# Mutating a nanobody against a Priestia HEAT repeat protein

The target was a HEAT repeat domain-containing protein from Priestia: MLLDKLKKELNNGGLENALDTIEKIGLMQDYTTVPTLINYLVSTNNNMLRDALAIALADIGDHQAIEPLIGLLKSPKTLKSRGTLLYALESFNCSNYAELITELLFENNFEVSRQAFILLEAQMLHISNDVKTECIKRIKQELRKTPDKVQFLTESIDLFLDN

The starting nanobody, numbered sequentially along its chain, was: QVQLVESGGGLVQAGGSLRLSCAASGRIPSDYVVGWFRQAPGKERDIVAAIVWYPPMTYYADSVKGRFTISRDNAKNTVYLQMNSLKPEDTAVYYCNAAPLSSSDYSGRGSWGQGTQVTVSS

This is the structural model for those sequences.
Amino acid sequence: MLLDKLKKELNNGGLENALDTIEKIGLMQDYTTVPTLINYLVSTNNNMLRDALAIALADIGDHQAIEPLIGLLKSPKTLKSRGTLLYALESFNCSNYAELITELLFENNFEVSRQAFILLEAQMLHISNDVKTECIKRIKQELRKTPDKVQFLTESIDLFLDN
Amino acid sequence: QVQLVESGGGLVQAGGSLRLSCAASGRIPSDYVVGWFRQAPGKERDIVAAIVWYPPMTYYADSVKGRFTISRDNAKNTVYLQMNSLKPEDTAVYYCNAAPLSSSDYSGRGSWGQGTQVTVSS
Repeated sequence: MLLDKLKKELNNGGLENALDTIEKIGLMQDYTTVPTLINYLVSTNNNMLRDALAIALADIGDHQAIEPLIGLLKSPKTLKSRGTLLYALESFNCSNYAELITELLFENNFEVSRQAFILLEAQMLHISNDVKTECIKRIKQELRKTPDKVQFLTESIDLFLDN
Repeated sequence: QVQLVESGGGLVQAGGSLRLSCAASGRIPSDYVVGWFRQAPGKERDIVAAIVWYPPMTYYADSVKGRFTISRDNAKNTVYLQMNSLKPEDTAVYYCNAAPLSSSDYSGRGSWGQGTQVTVSS
């Protein structure tokens, strides 16, 4: 029912109504909607719609959303909207992608760098020691190149060491 | 809404130093950015430096890199701007702003202070 309503709203260009319907779908936690929400998530060029879909998928929590969300972090079309994608991933165990998320610490966009830090913090108990060692090494390499980021990158190293 | 009060401005000789303070009336949320901006006569207000509250992340305009340092004191809800090697072109009214770190806008829709004058004489 809500999914049929969403399809009609998107076909008719009713973005504000579609955003409201997406929020309701997420709150209902209906796992049967997940494949359709993922298809909209990966196909849209509208940042507001993508953000709403990512949040709804995080509310549902179905692990099918992990790889589509990770794939979008690498897509050129999300360069200005990755903060919400990283926020949505906090609802999942995405610790297998710790090295990718570590590279996002080095972004000049403060929201992306911050959300990458917060996401790594949420994943830390699930990251293997071998992967932590590789992430620390990578951060140390970047720290040597970017003295203006010393405080943030030192905090990022400490995040891996204290867990 | 958090109220901000700037202080520490004044008259200084070129090559000198000043430390500006931006005191907030209450606790600054962890996802906020506090920025220093300046406006010289007849010019637009320009960003000088910014700090994200948690984790601490800093930004500096190219014109001040290596000379200015932004920092925060969490216990005092205060942000500082240490200005070293001051030049006459640093003369401006300095404002602080606190706003959420949203993905869409750093335009300063948050709280502004009333400003503090910095004058650098040659």

All structures and binding outcomes described here were predicted by a model, not measured.

## CDR1, CDR2 and the surface around target Arg114

The first mutant combined Asp31Asn and Tyr54Val, and the calculation strongly disfavored it. The binder's Tyr54 had rested against target Phe117 and Ile118 and hydrogen-bonded to Glu121, while its Asp31 only grazed target Arg114. The mutant had no reliable pose, perhaps because valine lacks tyrosine's reach and hydroxyl, though either mutation could have been responsible.

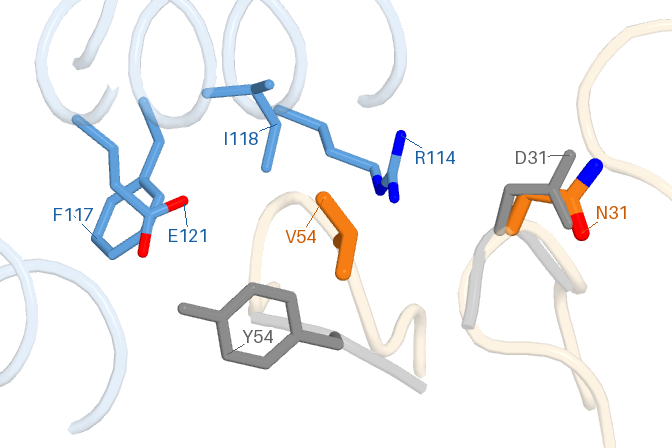
Tyr54Val and Asp31Asn are overlaid on the earlier pose, with old side chains gray, new ones orange, and target Arg114, Phe117, Ile118 and Glu121 blue. Each close-up shows one of several predicted models, with close polar atoms joined by dashes; the text goes by what most predictions agree on, which may be fewer bonds.

Met57Phe with Leu101Lys was also heavily disfavored. Both original residues had leaned on target Phe110 and Arg114, and the model could not place the mutant with confidence. A rigid ring may not have fitted where methionine did, or lysine may have been repelled by the arginine.

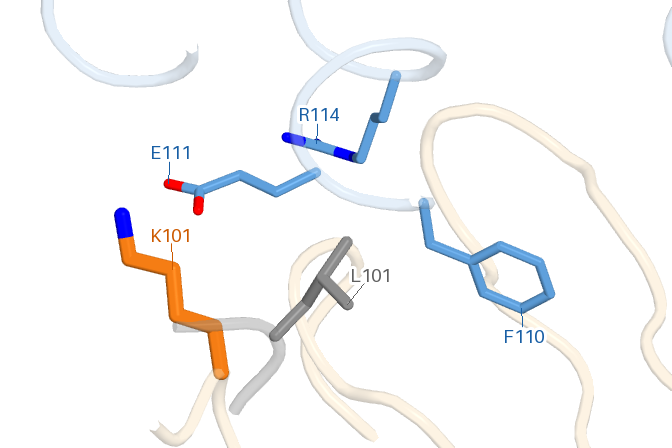
Leu101Lys is shown on the earlier pose beside target Phe110, Glu111 and Arg114.

Pairing Ser30Thr with Asp31Val gave a strongly disfavored mutant. No convincing complex emerged, although both CDR1 residues had merely brushed target Arg114. Such light contacts did not explain the result.

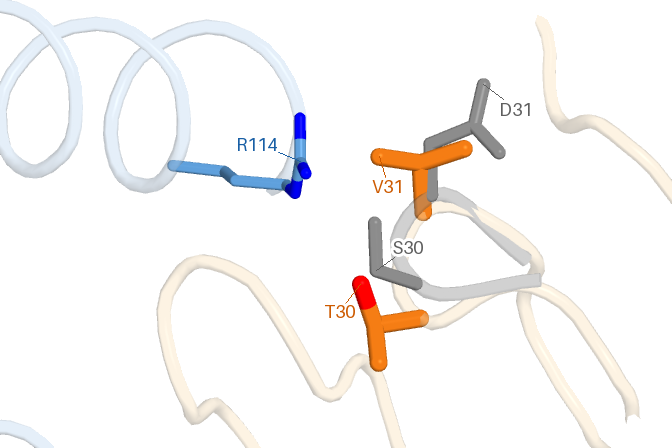
Ser30Thr and Asp31Val are laid onto the earlier pose near target Arg114.

Next came Pro55Ser and Tyr59Arg, which the calculation disfavored by a wide margin. The binder's Pro55 had nestled among target Arg114, Phe117 and Phe152, and its Tyr59 against target Phe110. Replacing two rings with polar side chains plausibly spoiled this aromatic packing, and the pose became uncertain.

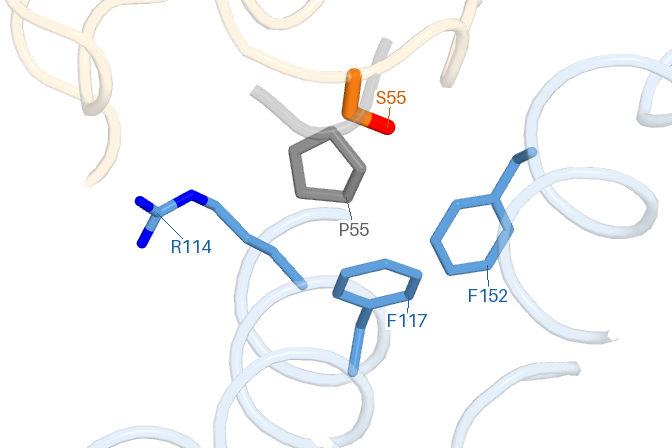
Pro55Ser appears on the earlier pose with target Arg114, Phe117 and Phe152.

Pro56Ser with Gly108Arg was favored, and both were carried forward. The binder's Ser56 kept proline's contact with target Gln151 and added a backbone hydrogen bond to Glu155. Serine has the backbone NH that proline lacks, a possible explanation, but Arg108 may have contributed despite making no lasting contact. The pose also shifted, with binder Tyr54 trading target Ile118 and Glu121 for Glu155.

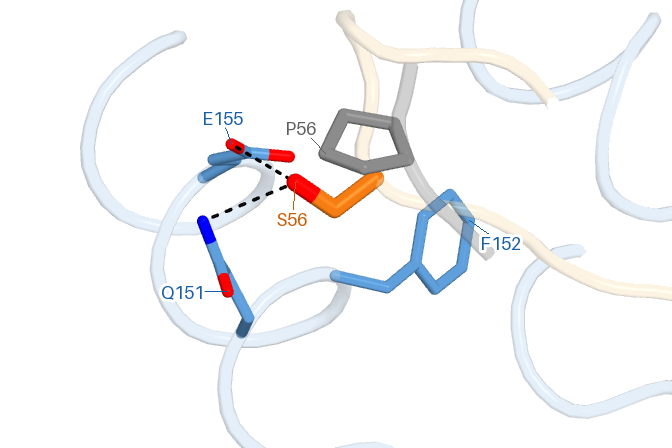
Pro56Ser is shown with target Gln151, Phe152 and Glu155.

## CDR3 and its neighboring loops along the target helices

Against the best design so far, Leu101Ile plus Asp105Leu was strongly disfavored. The binder's Leu101 had touched target Arg114 and Ile118, with a backbone hydrogen bond to the arginine. In the altered pose, Ile101 met target Tyr87 instead, and position 105, previously unengaged, reached target Ile55. These new contacts apparently did not make up for the rearrangement.

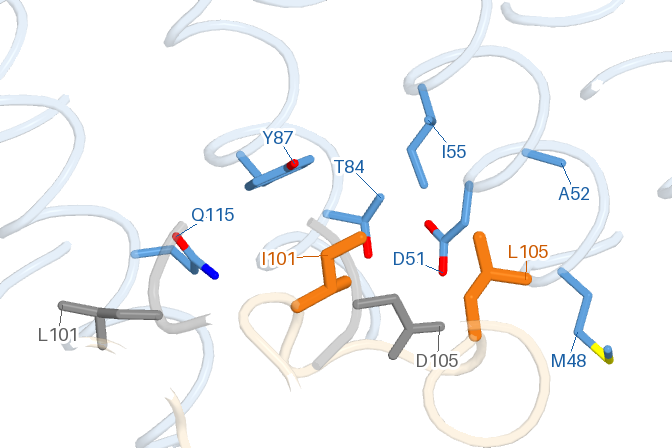
Leu101Ile and Asp105Leu are shown near target Ile55 and Tyr87, with the old binder laid onto the new pose.

When Leu101Ile was paired with Ser103Gly, the calculation disfavored the mutant. Ile101 lay against target Phe110, Glu111 and Arg114 without leucine's backbone bond, and Gly103 exchanged backbone bonds to target Arg114 and Gln115 for one to Glu111. Isoleucine's branch near the backbone may have suited the loop poorly, but it was never tested alone.

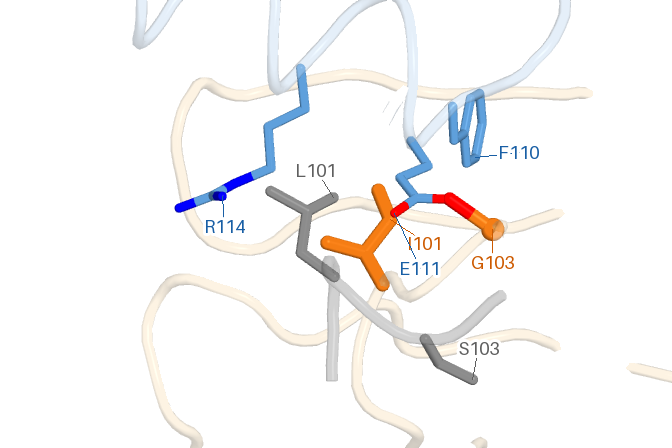
Leu101Ile and Ser103Gly are compared in the new pose beside target Phe110, Glu111 and Arg114.

The mutant carrying Pro55Asp and Ser104Gly was heavily disfavored. Pro55 had contacted target Phe117 and Phe152, and Ser104 target Tyr87, but no dependable pose remained. Burying a charge against aromatic rings is costly, and glycine may also have loosened CDR3.

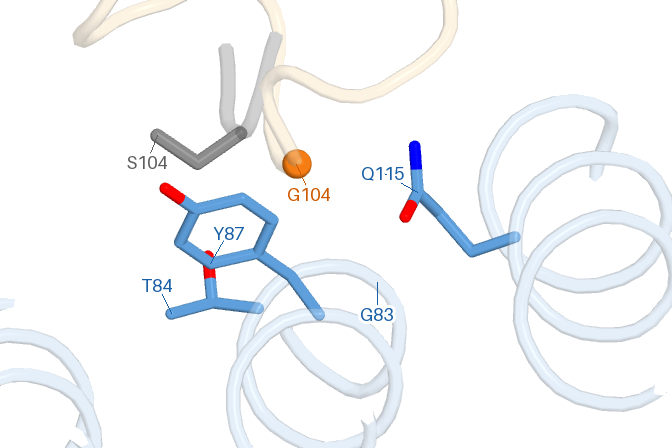
Ser104Gly is shown with target Gly83, Thr84, Tyr87 and Gln115.

Ser56Asp and Leu101Glu together were strongly disfavored as well. The model found no trustworthy placement, leaving only the old contacts as clues. Asp56 would have put a negative charge near target Glu155, while Glu101 would have given up leucine's hydrophobic contact with target Ile118.

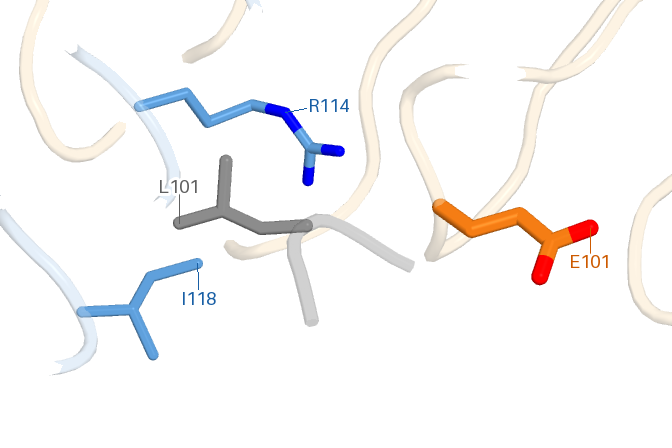
Leu101Glu is overlaid on the earlier pose next to target Arg114 and Ile118.

Val33Glu with Tyr54Arg was sharply disfavored by the calculation. Both new residues formed salt bridges, Glu33 with target Arg114 and Arg54 with target Glu121. Their predecessors had covered target Phe110 and Phe117, respectively, suggesting that charge pairing was a poor substitute for packing on these rings.

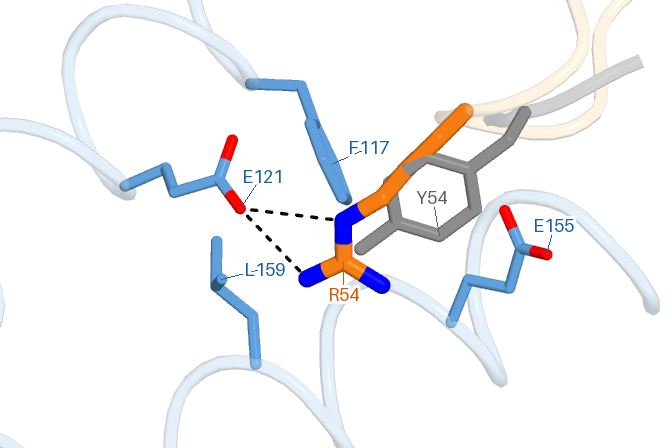
Tyr54Arg is shown among target Phe117, Glu121, Glu155 and Leu159.

Combining Ser102Thr and Tyr106Asn produced a disfavored mutant. Ser102 had only skimmed the target, but Tyr106 had lain across target Phe110, Glu111 and Arg114. Neither replacement held a contact as the pose moved, so losing the large ring was a plausible cause.

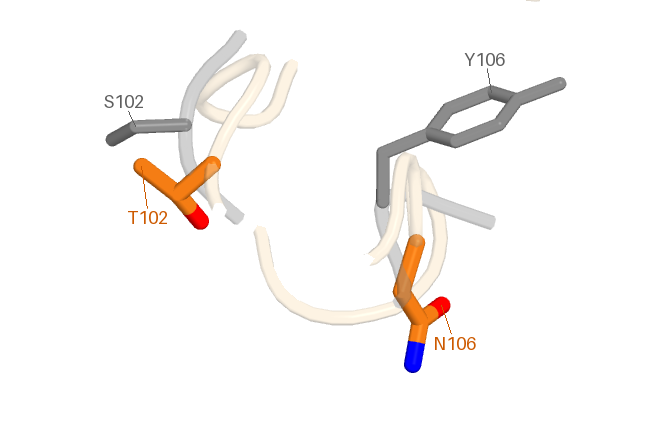
Ser102Thr and Tyr106Asn are shown with the old binder laid onto the new pose.

## Around target Phe110 and Glu111

Val52Ser and Ser102Phe were favored as a pair and joined the best design so far. Both positions had made only glancing contacts. Now both packed against target Phe110, and Ser52 hydrogen-bonded to target Arg114. The binder also shifted, restoring the bond from its Tyr54 to target Glu121 and adding a backbone bond between its Asp31 and target Arg114. The small hydroxyl, the new ring or the repositioning could each have helped.

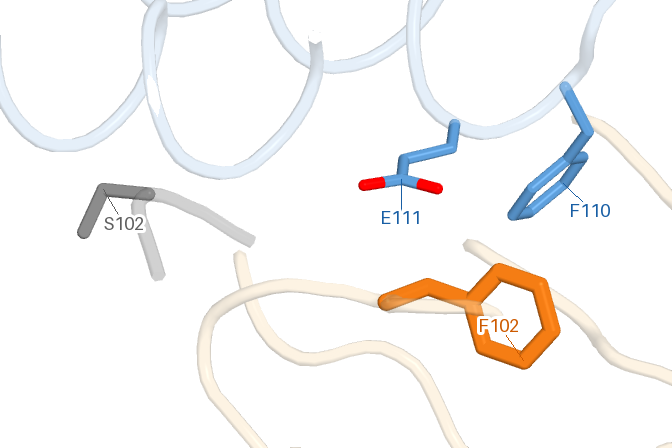
Ser102Phe is shown in the new pose beside target Phe110 and Glu111.

Ser103Asn alone left the calculation essentially indifferent and was not kept. Where serine had hardly reached target Asp51, Thr84 and Glu111, asparagine hydrogen-bonded to the first two and rested on the third. Elsewhere, binder Arg108 lost a salt bridge to target Glu16, while binder Asp105 was no longer close to target Asp51. Gains and losses may have cancelled.

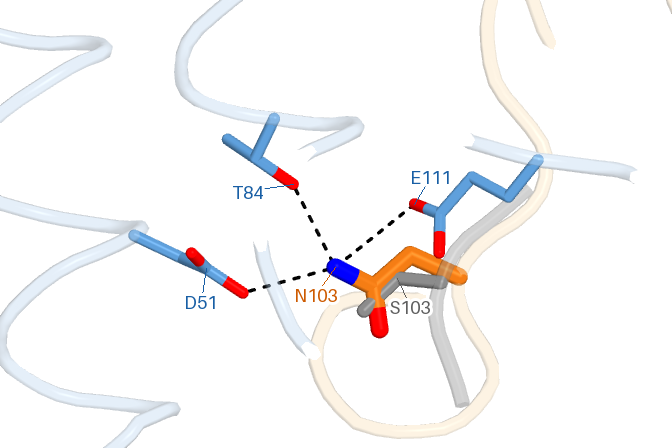
Ser103Asn is shown with target Asp51, Thr84 and Glu111.

With Ser52Asp and Ser104Phe, the mutant was disfavored. Asp52 turned the hydrogen bond to target Arg114 into a salt bridge but lost contact with Phe110. Position 104 went from grazing target Glu111 to grazing Met48, probably leaving the new ring mostly exposed. Binder Arg108 also lost its bridge to target Glu16, so several costs were possible.

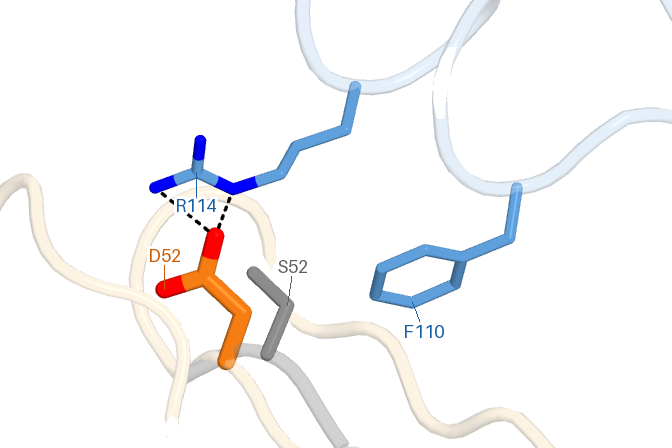
Ser52Asp is shown next to target Phe110 and Arg114.

## CDR3 and the patch around target Asp51

Asp105Leu on its own was favored by the calculation and kept. Aspartate had hydrogen-bonded to target Asn47 but sat close to the like charge of Asp51. Leucine settled against target Leu19, Met48, Asp51 and Ala52, probably relieving repulsion while burying hydrophobic surface. Nearby, binder Arg109 gained a salt bridge to target Glu16, and binder Phe102 left target Phe110 for a backbone bond to Glu111.

The same mutation had been strongly disfavored alongside Leu101Ile in an earlier design, so its value seemed to depend on its partner mutation or the surrounding loop.

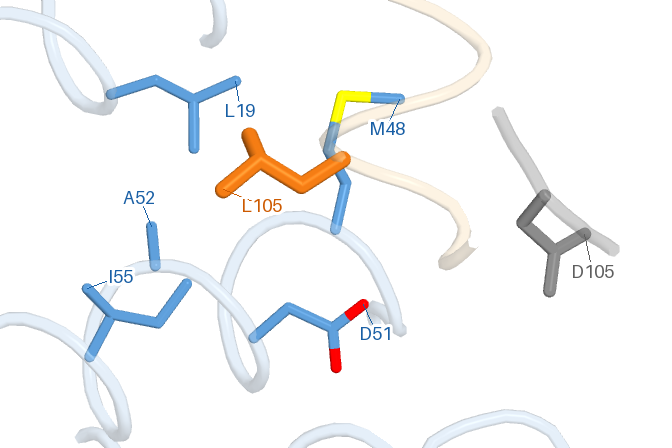
Asp105Leu is shown in the new pose with target Leu19, Met48, Asp51, Ala52 and Ile55.

## The whole interface

The best design overall carried Val52Ser, Pro56Ser, Ser102Phe, Asp105Leu and Gly108Arg. It was strongly favored over the starting nanobody, and its interface was predicted with confidence.

Its sequence was: QVQLVESGGGLVQAGGSLRLSCAASGRIPSDYVVGWFRQAPGKERDIVAAISWYPSMTYYADSVKGRFTISRDNAKNTVYLQMNSLKPEDTAVYYCNAAPLFSSLYSRRGSWGQGTQVTVSS

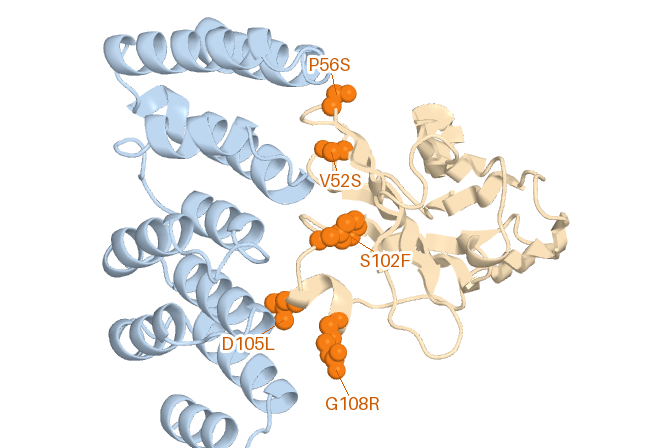
The final complex is shown with the target pale blue, the binder pale orange and the mutated side chains as orange spheres.

The predictions favored a binder that covered target Phe110, Phe117 and Phe152 with hydrophobic or aromatic side chains, here Val33, Tyr54, Pro55, Met57 and Tyr59. Beside these, the favored designs had small, neutral residues at 52 and 56, hydrogen-bonding to target Arg114 and Glu155. In CDR3, the preferred arrangement put Leu101 against target Tyr87, phenylalanine at 102, Leu105 by target Leu19 and Met48, and Tyr106 on target Ile55. The binder's Arg108 and Arg109 supplied positive charge opposite the acidic patch of target Glu16 and Asp20.

The predictions argued against an acid next to target Asp51, smaller replacements for binder Tyr54 or Tyr106, and new charges at the central packing positions, even where salt bridges formed. Most of this evidence came from paired mutations, so it applied more firmly to the combinations than to any single residue.